# Fitting a nanobody to an FCP1 homology domain

Look first at a phenylalanine near the end of the target chain, where several side chains of our starting nanobody converge. It belongs to an FCP1 homology domain-containing protein from Pseudomonadota. Every structure and binding effect we discuss is a computed prediction rather than a measurement.

Here is the target: MTLALDLEGTLISTAHSQIPRPGLRHFLTLCEALFPRIVIFTAVQEPTFRPIAKLLVADGFAPAWFADIEYVEWQGVIKDLRFIPNASVSEIVLVDDFEPFVHKEQKTQWVSIANFDPPYAGDNEFERVLKRLEHYVFADN

And here is the starting nanobody: EVQLVESGGGLVQAGESLRLSCAASGSDLNLKWSGWYRQPPGKQREGVAAINIFGDLIYAESVKGRFAISKANAKNTVYLQMNSLRPEDTAVYYCKVKASGRFYWGQGTQVTVSS

The predicted pose of the binder on its target:
């Protein structure tokens, strides 16, 4: 099983503001414990993403492996899960806040998360999403 | 490589209890996630219980309140306490763990509950 994570509006505010979502480190730690493979699947280009990931790790908001997370090369306006190499669509779970990026035929693989926007305090969406991801892993029999 | 060995299965009467154990052996025995599954006769394997690295628990609705998953990290062992057993709990019970970046399955232990 592969977990694909969006960046902006999901893990952080934006690539510009780079505010970590409350509970980011705990969320990423449990994701690593649950999934054998985790990828970043974002519209943010990799040369912009990598410095952001390194800062999140350096500031203690993300575990060390996040700086070296596998980056999905893709193009277009739909996050087609077939862009993720060496995995079938049925083995992928996508966490993303932006429904228009989700491929119409792949919505069963999508775990939605509320967009992370102001005010940033008091957000606890990771708790809800973690429960959904844990059940997804538990249902994999 | 990690190997899992389930034990503690057997034949019991309805209403009795059993405790299953799943002992992990091998290299890199940091159990990131642990679960129990069961395969009833003629049915697909189904999830029973799970425990994550923070101790958060999941139970199938059919076992909630009767079964309890636990772990002993120092022993690399996962337990399933099964109370108030019913004939429909009859199955082969498998443990599944995440360790060394992978999921591993045990070989299974038979639990038979007679009415």
């Amino acid at each position: 099983m592969t977990l694909a994570l969006d960046l902006e509006g999901t893990l952080i505010s934006t690539a510009h503001s780079q505010i970590p979502r409350p509970g980011l480190r705990h969320f990423l730690t449990l994701c690593e414990a649950l999934f054998p493979r985790i990828v970043i699947f974002t519209a943010v280009q990799e040369p912009t993403f990598r410095p952001i990931a390194k800062l999140l790790v350096a500031d203690g908001f993300a575990p060390a492996w996040f700086a070296d997370i596998e980056y999905v090369e893709w193009q277009g306006v739909i996050k087609d899960l077939r862009f993720i190499p060496n995995a079938s669509v049925s083995e992928i779970v996508l966490v993303d806040d932006f429904e228009p990026f989700v491929h119409k035929e792949q919505k069963t693989q999508w775990v939605s998360i509320a967009n992370f926007d102001p005010p940033y305090a008091g957000d606890n969406e990771f708790e809800r999403v973690l429960k959904r991801l844990e059940h997804y892993v538990f249902a994999d029999n | 490589e990690v190997q899992l060995v389930e034990s503690g299965g057997g034949l019991v009467q309805a209403g009795e209890s059993l405790r299953l154990s799943c002992a992990a052996s091998g290299s890199d025995l940091n159990l990131k996630w642990s679960g129990w599954y069961r395969q009833p006769p003629g049915k697909q394997r189904e999830g029973v219980a799970a425990i994550n690295i923070f101790g958060d628990l999941i139970y199938a609705e059919s076992v909630k309140g009767r079964f309890a998953i636990s772990k002993a990290n120092a022993k690399n062992t996962v337990y399933l306490q099964m109370n108030s057993l019913r004939p429909e709990d009859t199955a082969v019970y498998y443990c599944k763990v995440k360790a060394s970046g992978r999921f591993y399955w045990g070989q299974g232990t038979q639990v038979t509950v007679s009415s």

That phenylalanine is target F138, surrounded by binder W33, Y37, A50 and I58. Its helix also carries E134 and V137, while a second target helix offers H26, T29, L30, E32, A33 and L34. Adjoining loops add F35, P36, D140 and N141.

We build each mutant on the running best and compare the two. Substitutions carry forward only when the mutant comes out ahead.

## N52I and K98M

Together, N52I in CDR2 and K98M in CDR3 are predicted to boost binding, and we keep both. Position 52 trades a hydrogen bond to target E134 for packing against K131 and E134. Methionine gives up lysine's hydrogen bonds to the target backbone but stays against A33 and L34. Nonpolar chains may suit these surfaces, though neighbouring contacts shift too, and we cannot credit either substitution alone.

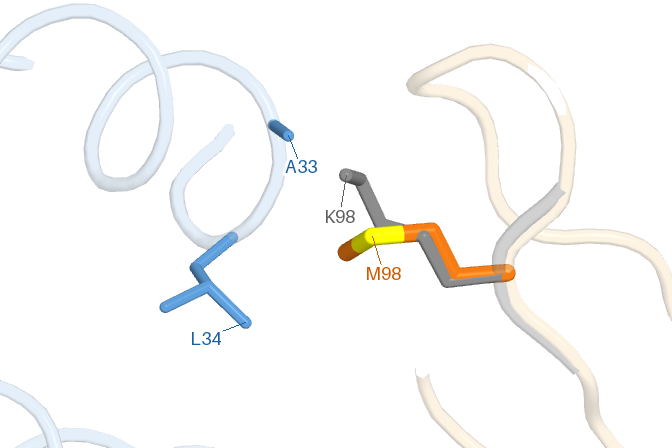
K98M beside target A33 and L34, with the old binder laid onto the new pose, the old side chain gray, the new orange and target residues blue. Dashes in these pictures mark polar contacts in a single prediction; the text follows the consensus of the predictions, so the two can differ.

## F54Y, G101L and F103W

Combining F54Y in CDR2 with G101L and F103W in CDR3 leaves predicted binding about level, so the running best stands. Tyrosine meets target E127, L130 and K131, just as F54 now does. Leucine rests against target A33 and tryptophan hydrogen-bonds to its backbone, yet these extra contacts bring no evident benefit.

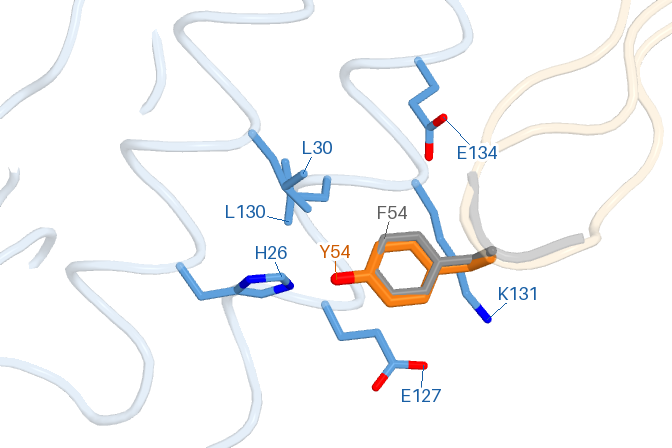
F54Y among target residues including E127, L130 and K131.

## W33V, F54V and M98F

With W33V, F54V and M98F, one in each CDR, the mutant underperforms severely in silico. No reliable binding pose emerges. The valines shrink rings that met target F138 and the E127 region, while phenylalanine puts a rigid ring beside target A33 and L34. Any of these could spoil the fit.

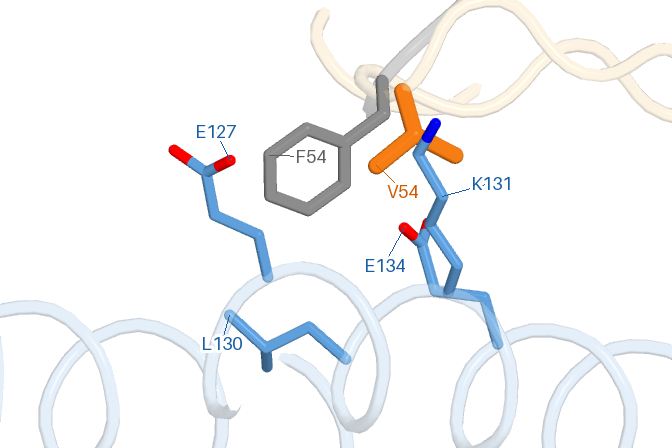
F54V overlaid on the earlier pose, near target E127, L130, K131 and E134.

## W33G

On its own, W33G in CDR1 is predicted to diminish binding greatly. The ring that lay against target F138 is gone, and the nanobody cannot be placed with confidence. Glycine probably leaves a hollow and may also loosen the loop.

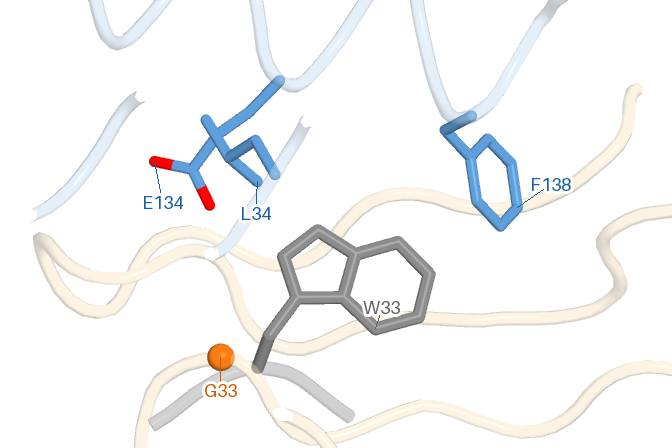
W33G beside target L34, E134 and F138.

## I53L, I58T and F103L

Next come I53L and I58T in CDR2 with F103L in CDR3, and they underperform by a wide computed margin. The original residues cover target L34, E134, H135, V137 and F138 between them. Reshaping or shrinking all three may erode that nonpolar cover, but we have no dependable pose to check.

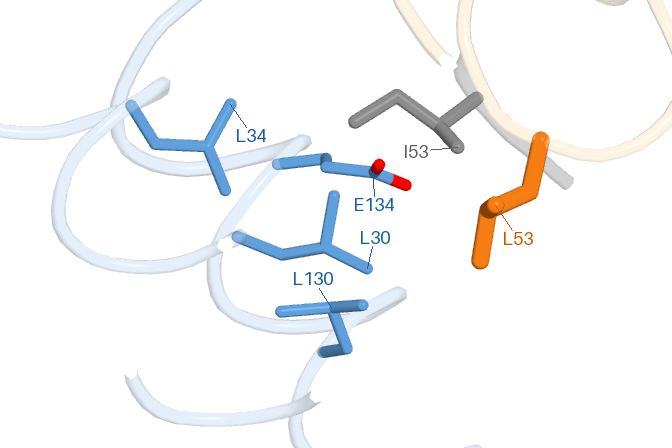
I53L with target L30, L34, L130 and E134.

## Y59V

The single CDR2 substitution Y59V is predicted to diminish binding sharply. Tyrosine only grazes target F138, and valine makes no lasting contact, so direct interactions hardly explain the drop. Elsewhere binder W33 loses target F138, and binder I52 and I53 change partners, suggesting that tyrosine helps shape the binding surface.

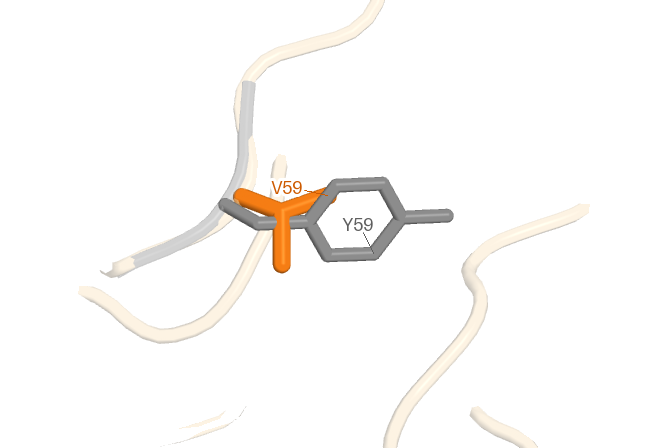
Y59V with the old binder laid onto the new pose and no target residue close enough to draw.

## A50P, I52E and I53E

The CDR2 trio A50P, I52E and I53E underperforms heavily in silico. Both isoleucines lay against target E134, so glutamates there would plausibly be repelled. Proline could also distort the backbone where alanine met target F138. The mutant's pose is too uncertain to tell us which matters.

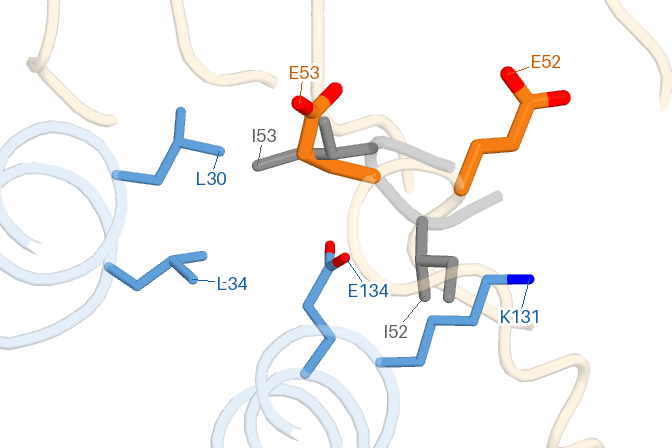
I52E and I53E overlaid on the earlier pose, near target L30, L34, K131 and E134.

## D56E and G101F

Pair D56E in CDR2 with G101F in CDR3, and predicted binding hardly moves, so neither is kept. Position 56 loses its salt bridge to target K131, while the new ring settles against target L30 and A33. A loss and a gain may cancel, or both may be minor.

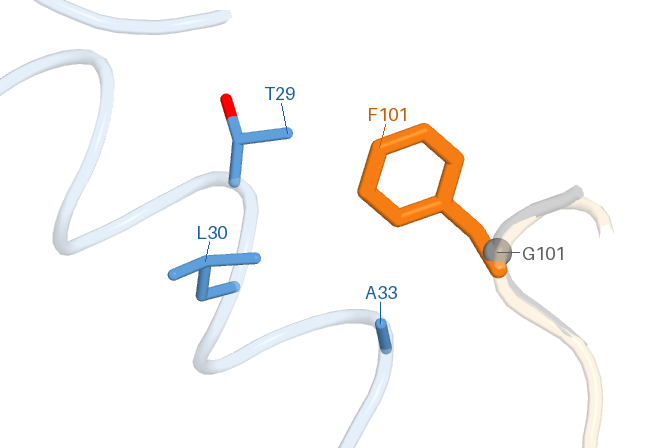
G101F beside target T29, L30 and A33.

## W33Y

Back in CDR1, W33Y outperforms the running best in silico and takes its place. Where tryptophan leaned on target F138, tyrosine reaches L34 and V137, spanning both helices. Binder K32 regains a starting salt bridge to target E32, and binder F54 returns to target H26, T29 and L30. A slimmer aromatic ring seems to let the whole surface seat better.

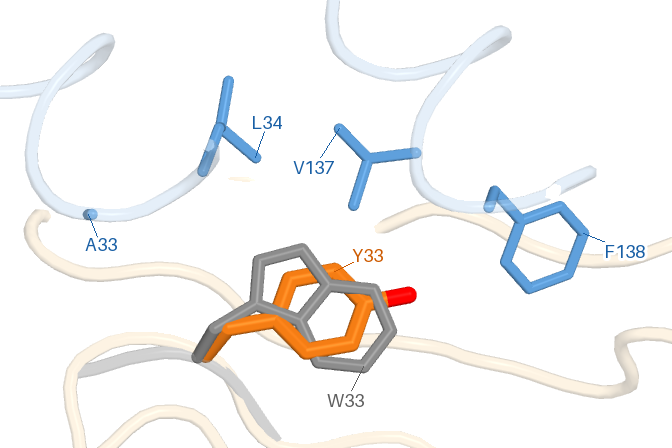
W33Y near target A33, L34, V137 and F138, with the old binder laid onto the new pose.

## Y33F, F54N and D56H

Y33F in CDR1, joined by F54N and D56H in CDR2, is predicted to diminish binding. Phenylalanine holds target V137 but loses L34, and asparagine only brushes the helix that F54 covered. Histidine removes a negative charge near target E134, but lost packing, along with the lost salt bridge to target E32, probably outweighs that relief.

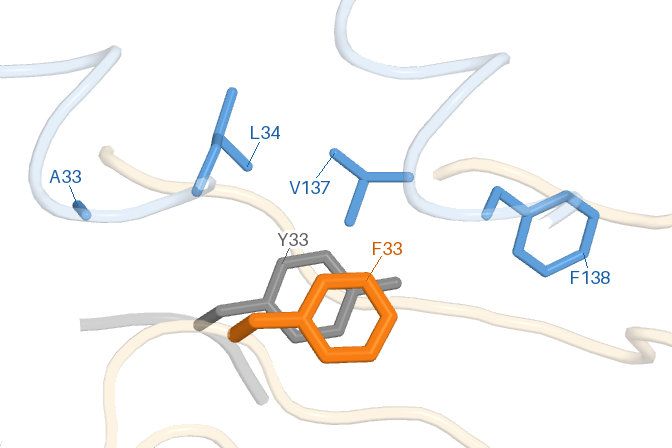
Y33F with target A33, L34, V137 and F138.

## F54M, K96R and M98R

Now take F54M in CDR2 with K96R and M98R in CDR3: a large underperformance in silico. No trustworthy pose remains. Binder K96 had hydrogen-bonded to the backbone of target D140, and M98 had nestled against target A33, F35 and P36. Broad, charged arginine tips may fit poorly there, though losing the F54 ring could also contribute.

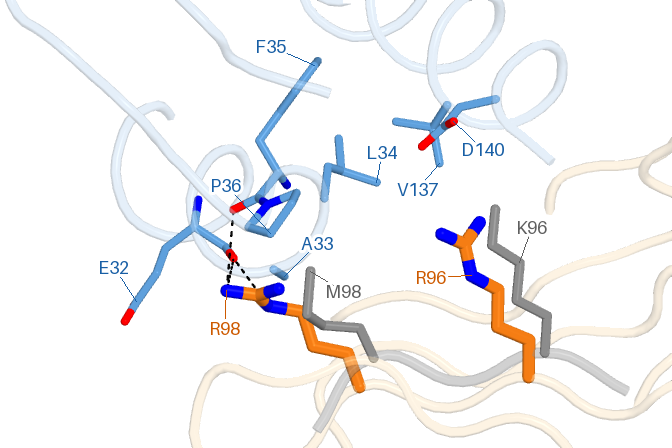
M98R and K96R near target residues including A33, F35, P36 and D140.

## F54W, I58V and F103L

F54W and I58V in CDR2, plus F103L in CDR3, are predicted to diminish binding steeply. Tryptophan may be too large for the spot by target H26, T29 and L30, while the smaller residues may withdraw from target F138 and P36. With the pose unresolved, these remain inferences.

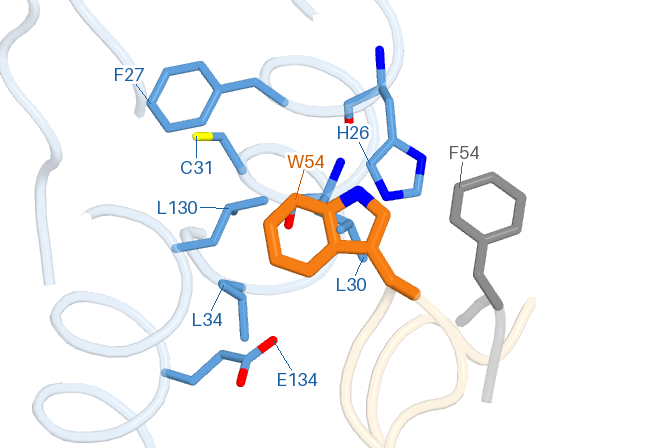
F54W overlaid on the earlier pose, among target residues including H26, L30 and E134.

## G55D, D56V and I58L

Three CDR2 substitutions, G55D, D56V and I58L, are predicted to boost binding, and all enter the running best. D55 finds no stable partner on the target, and leucine meets target E134 and F138 as isoleucine did. Valine only skims target L30 and E134, but it replaces an acid that sat close to that glutamate. Reduced repulsion is a reasonable explanation, although no mutant isolates it.

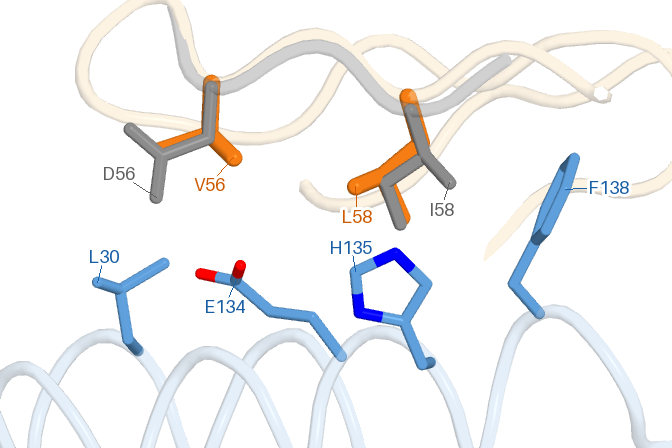
I58L and D56V beside target L30, E134, H135 and F138.

## Y33W, V56D and G101K

Two reversions, Y33W and V56D, accompany G101K in CDR3, and the mutant underperforms drastically in silico. Tryptophan keeps target V137 but misses L34, and aspartate again sits near target E134. Salt bridges do form, including binder D56 to target K131 and binder K101 to target E32, while binder K32 loses its own. Charge pairs apparently cannot make up for the altered fit.

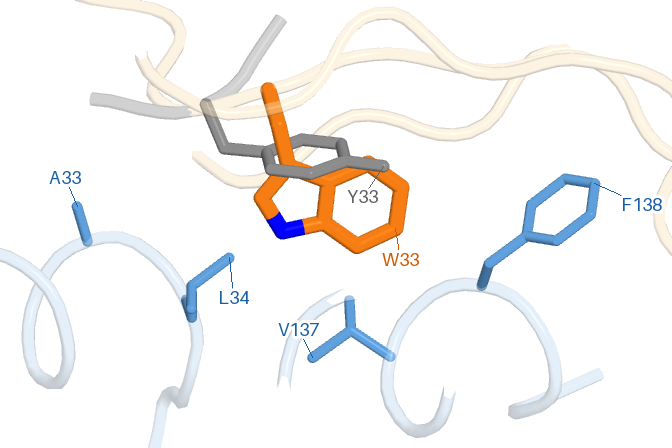
Y33W next to target A33, L34, V137 and F138.

## Y59L and M98D

What about Y59L in CDR2 with M98D in CDR3? They are predicted to diminish binding greatly, leaving no credible pose. Aspartate brings a short, charged chain to methionine's largely nonpolar seat at target A33, F35 and P36. Leucine also replaces a tyrosine whose loss was already costly.

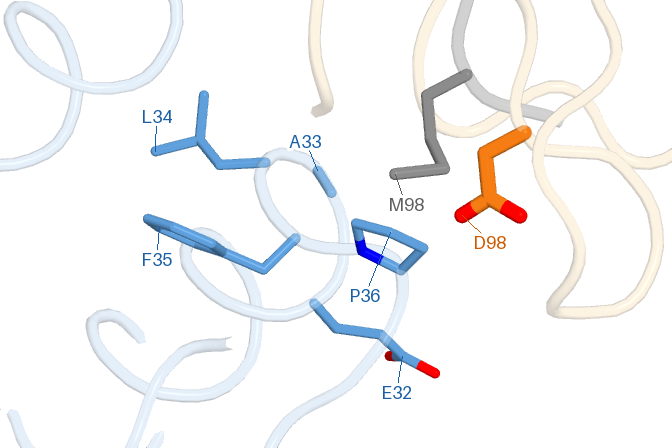
M98D beside target E32, A33, L34, F35 and P36.

## Y33W, F54V and G101R

Spread across the three CDRs, Y33W, F54V and G101R strongly underperform in silico. Tryptophan again misses target L34, and valine gives up the phenylalanine's hold on target H26, T29 and L30. Arginine gains packing against target P36, seemingly too little to compensate.

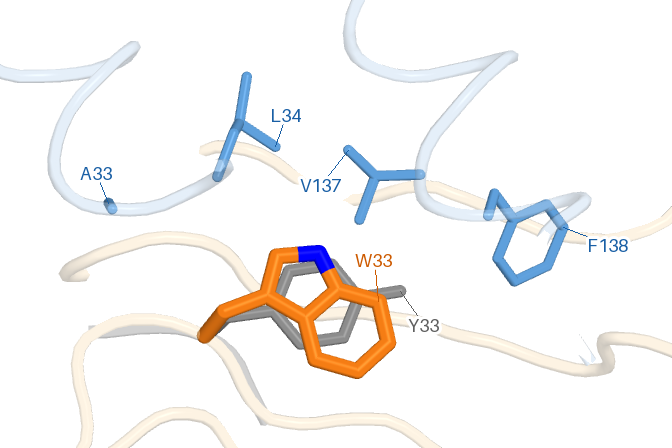
Y33W shown with target A33, L34, V137 and F138.

## M98V

M98V, alone in CDR3, is predicted to diminish binding severely, and no convincing pose is found. Valine is nonpolar too, so hydrophobicity is not enough. Its short, branched chain probably cannot follow methionine's path to target A33, F35 and P36.

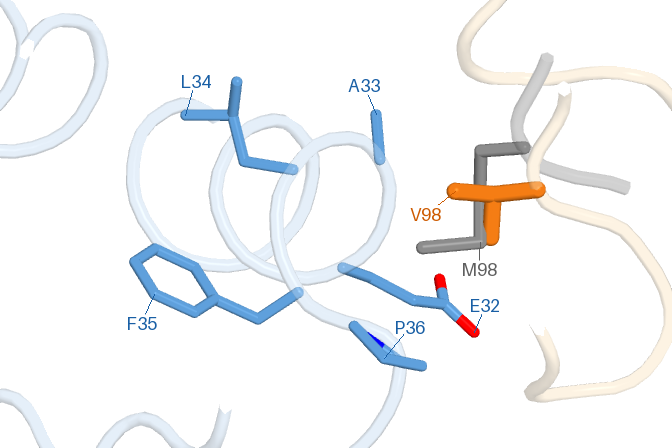
M98V near target E32, A33, L34, F35 and P36.

## K32Y, K96R and M98V

When K32Y in CDR1 joins K96R and M98V in CDR3, the mutant underperforms by a long way in silico. Its placement is uncertain. Tyrosine cannot make lysine's salt bridge to target E32, and arginine may disturb the bond to target D140. Since M98V alone does comparable damage, we learn little about its companions.

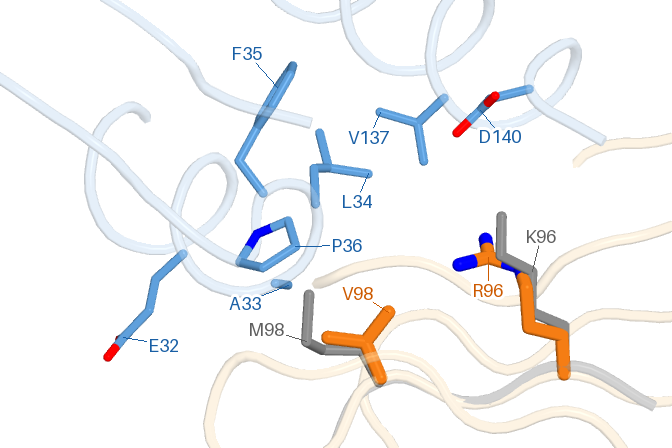
M98V and K96R overlaid on the earlier pose, near target residues including A33, P36 and D140.

## The resulting design

Our overall best carries W33Y, N52I, G55D, D56V, I58L and K98M. It far outperforms the starting nanobody in silico, with a confidently predicted interface.

Here is its sequence: EVQLVESGGGLVQAGESLRLSCAASGSDLNLKYSGWYRQPPGKQREGVAAIIIFDVLLYAESVKGRFAISKANAKNTVYLQMNSLRPEDTAVYYCKVMASGRFYWGQGTQVTVSS

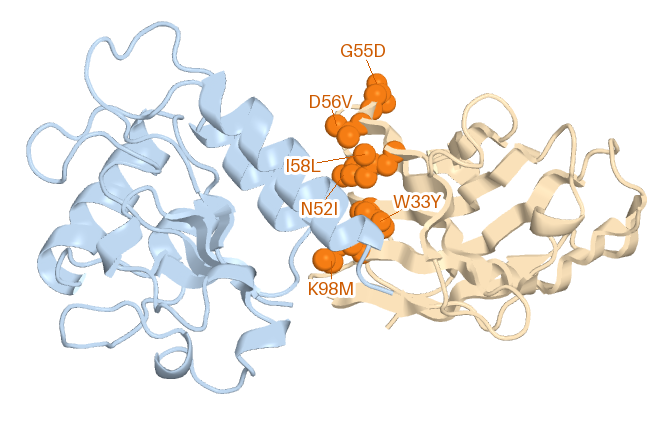
The whole final complex, with the target pale blue, the binder pale orange and side chains that differ from the start as orange spheres.

## What this target wants from a binder

The predictions favor a closely fitted, mostly nonpolar surface across both target helices. At binder position 33 they prefer tyrosine, spanning target L34 and V137. At 98 they prefer slender, flexible methionine, reaching target A33, F35 and P36. Single substitutions support both choices, and also support keeping binder Y59 despite its marginal contact.

Evidence elsewhere comes from combined substitutions and modelled contacts. It favors aliphatic chains at binder 52 and 53 and a single aromatic ring at 54, along the target helix from H26 to L34. Binder A50 and L58 enclose target F138, an aromatic residue suits binder 103, and an uncharged one appears preferable at 56. Around this core, binder K32 pairs with target E32, while binder Y37, R45 and K96 hydrogen-bond to the backbone near the target's C-terminus.

The predictions argue against very small residues at 33 or 54, against shortening or broadening the chain at 98, and, more tentatively, against acids facing target E134. Added contacts at binder 101 bring no computed advantage in the combinations we have seen, so give priority to the fit of the core.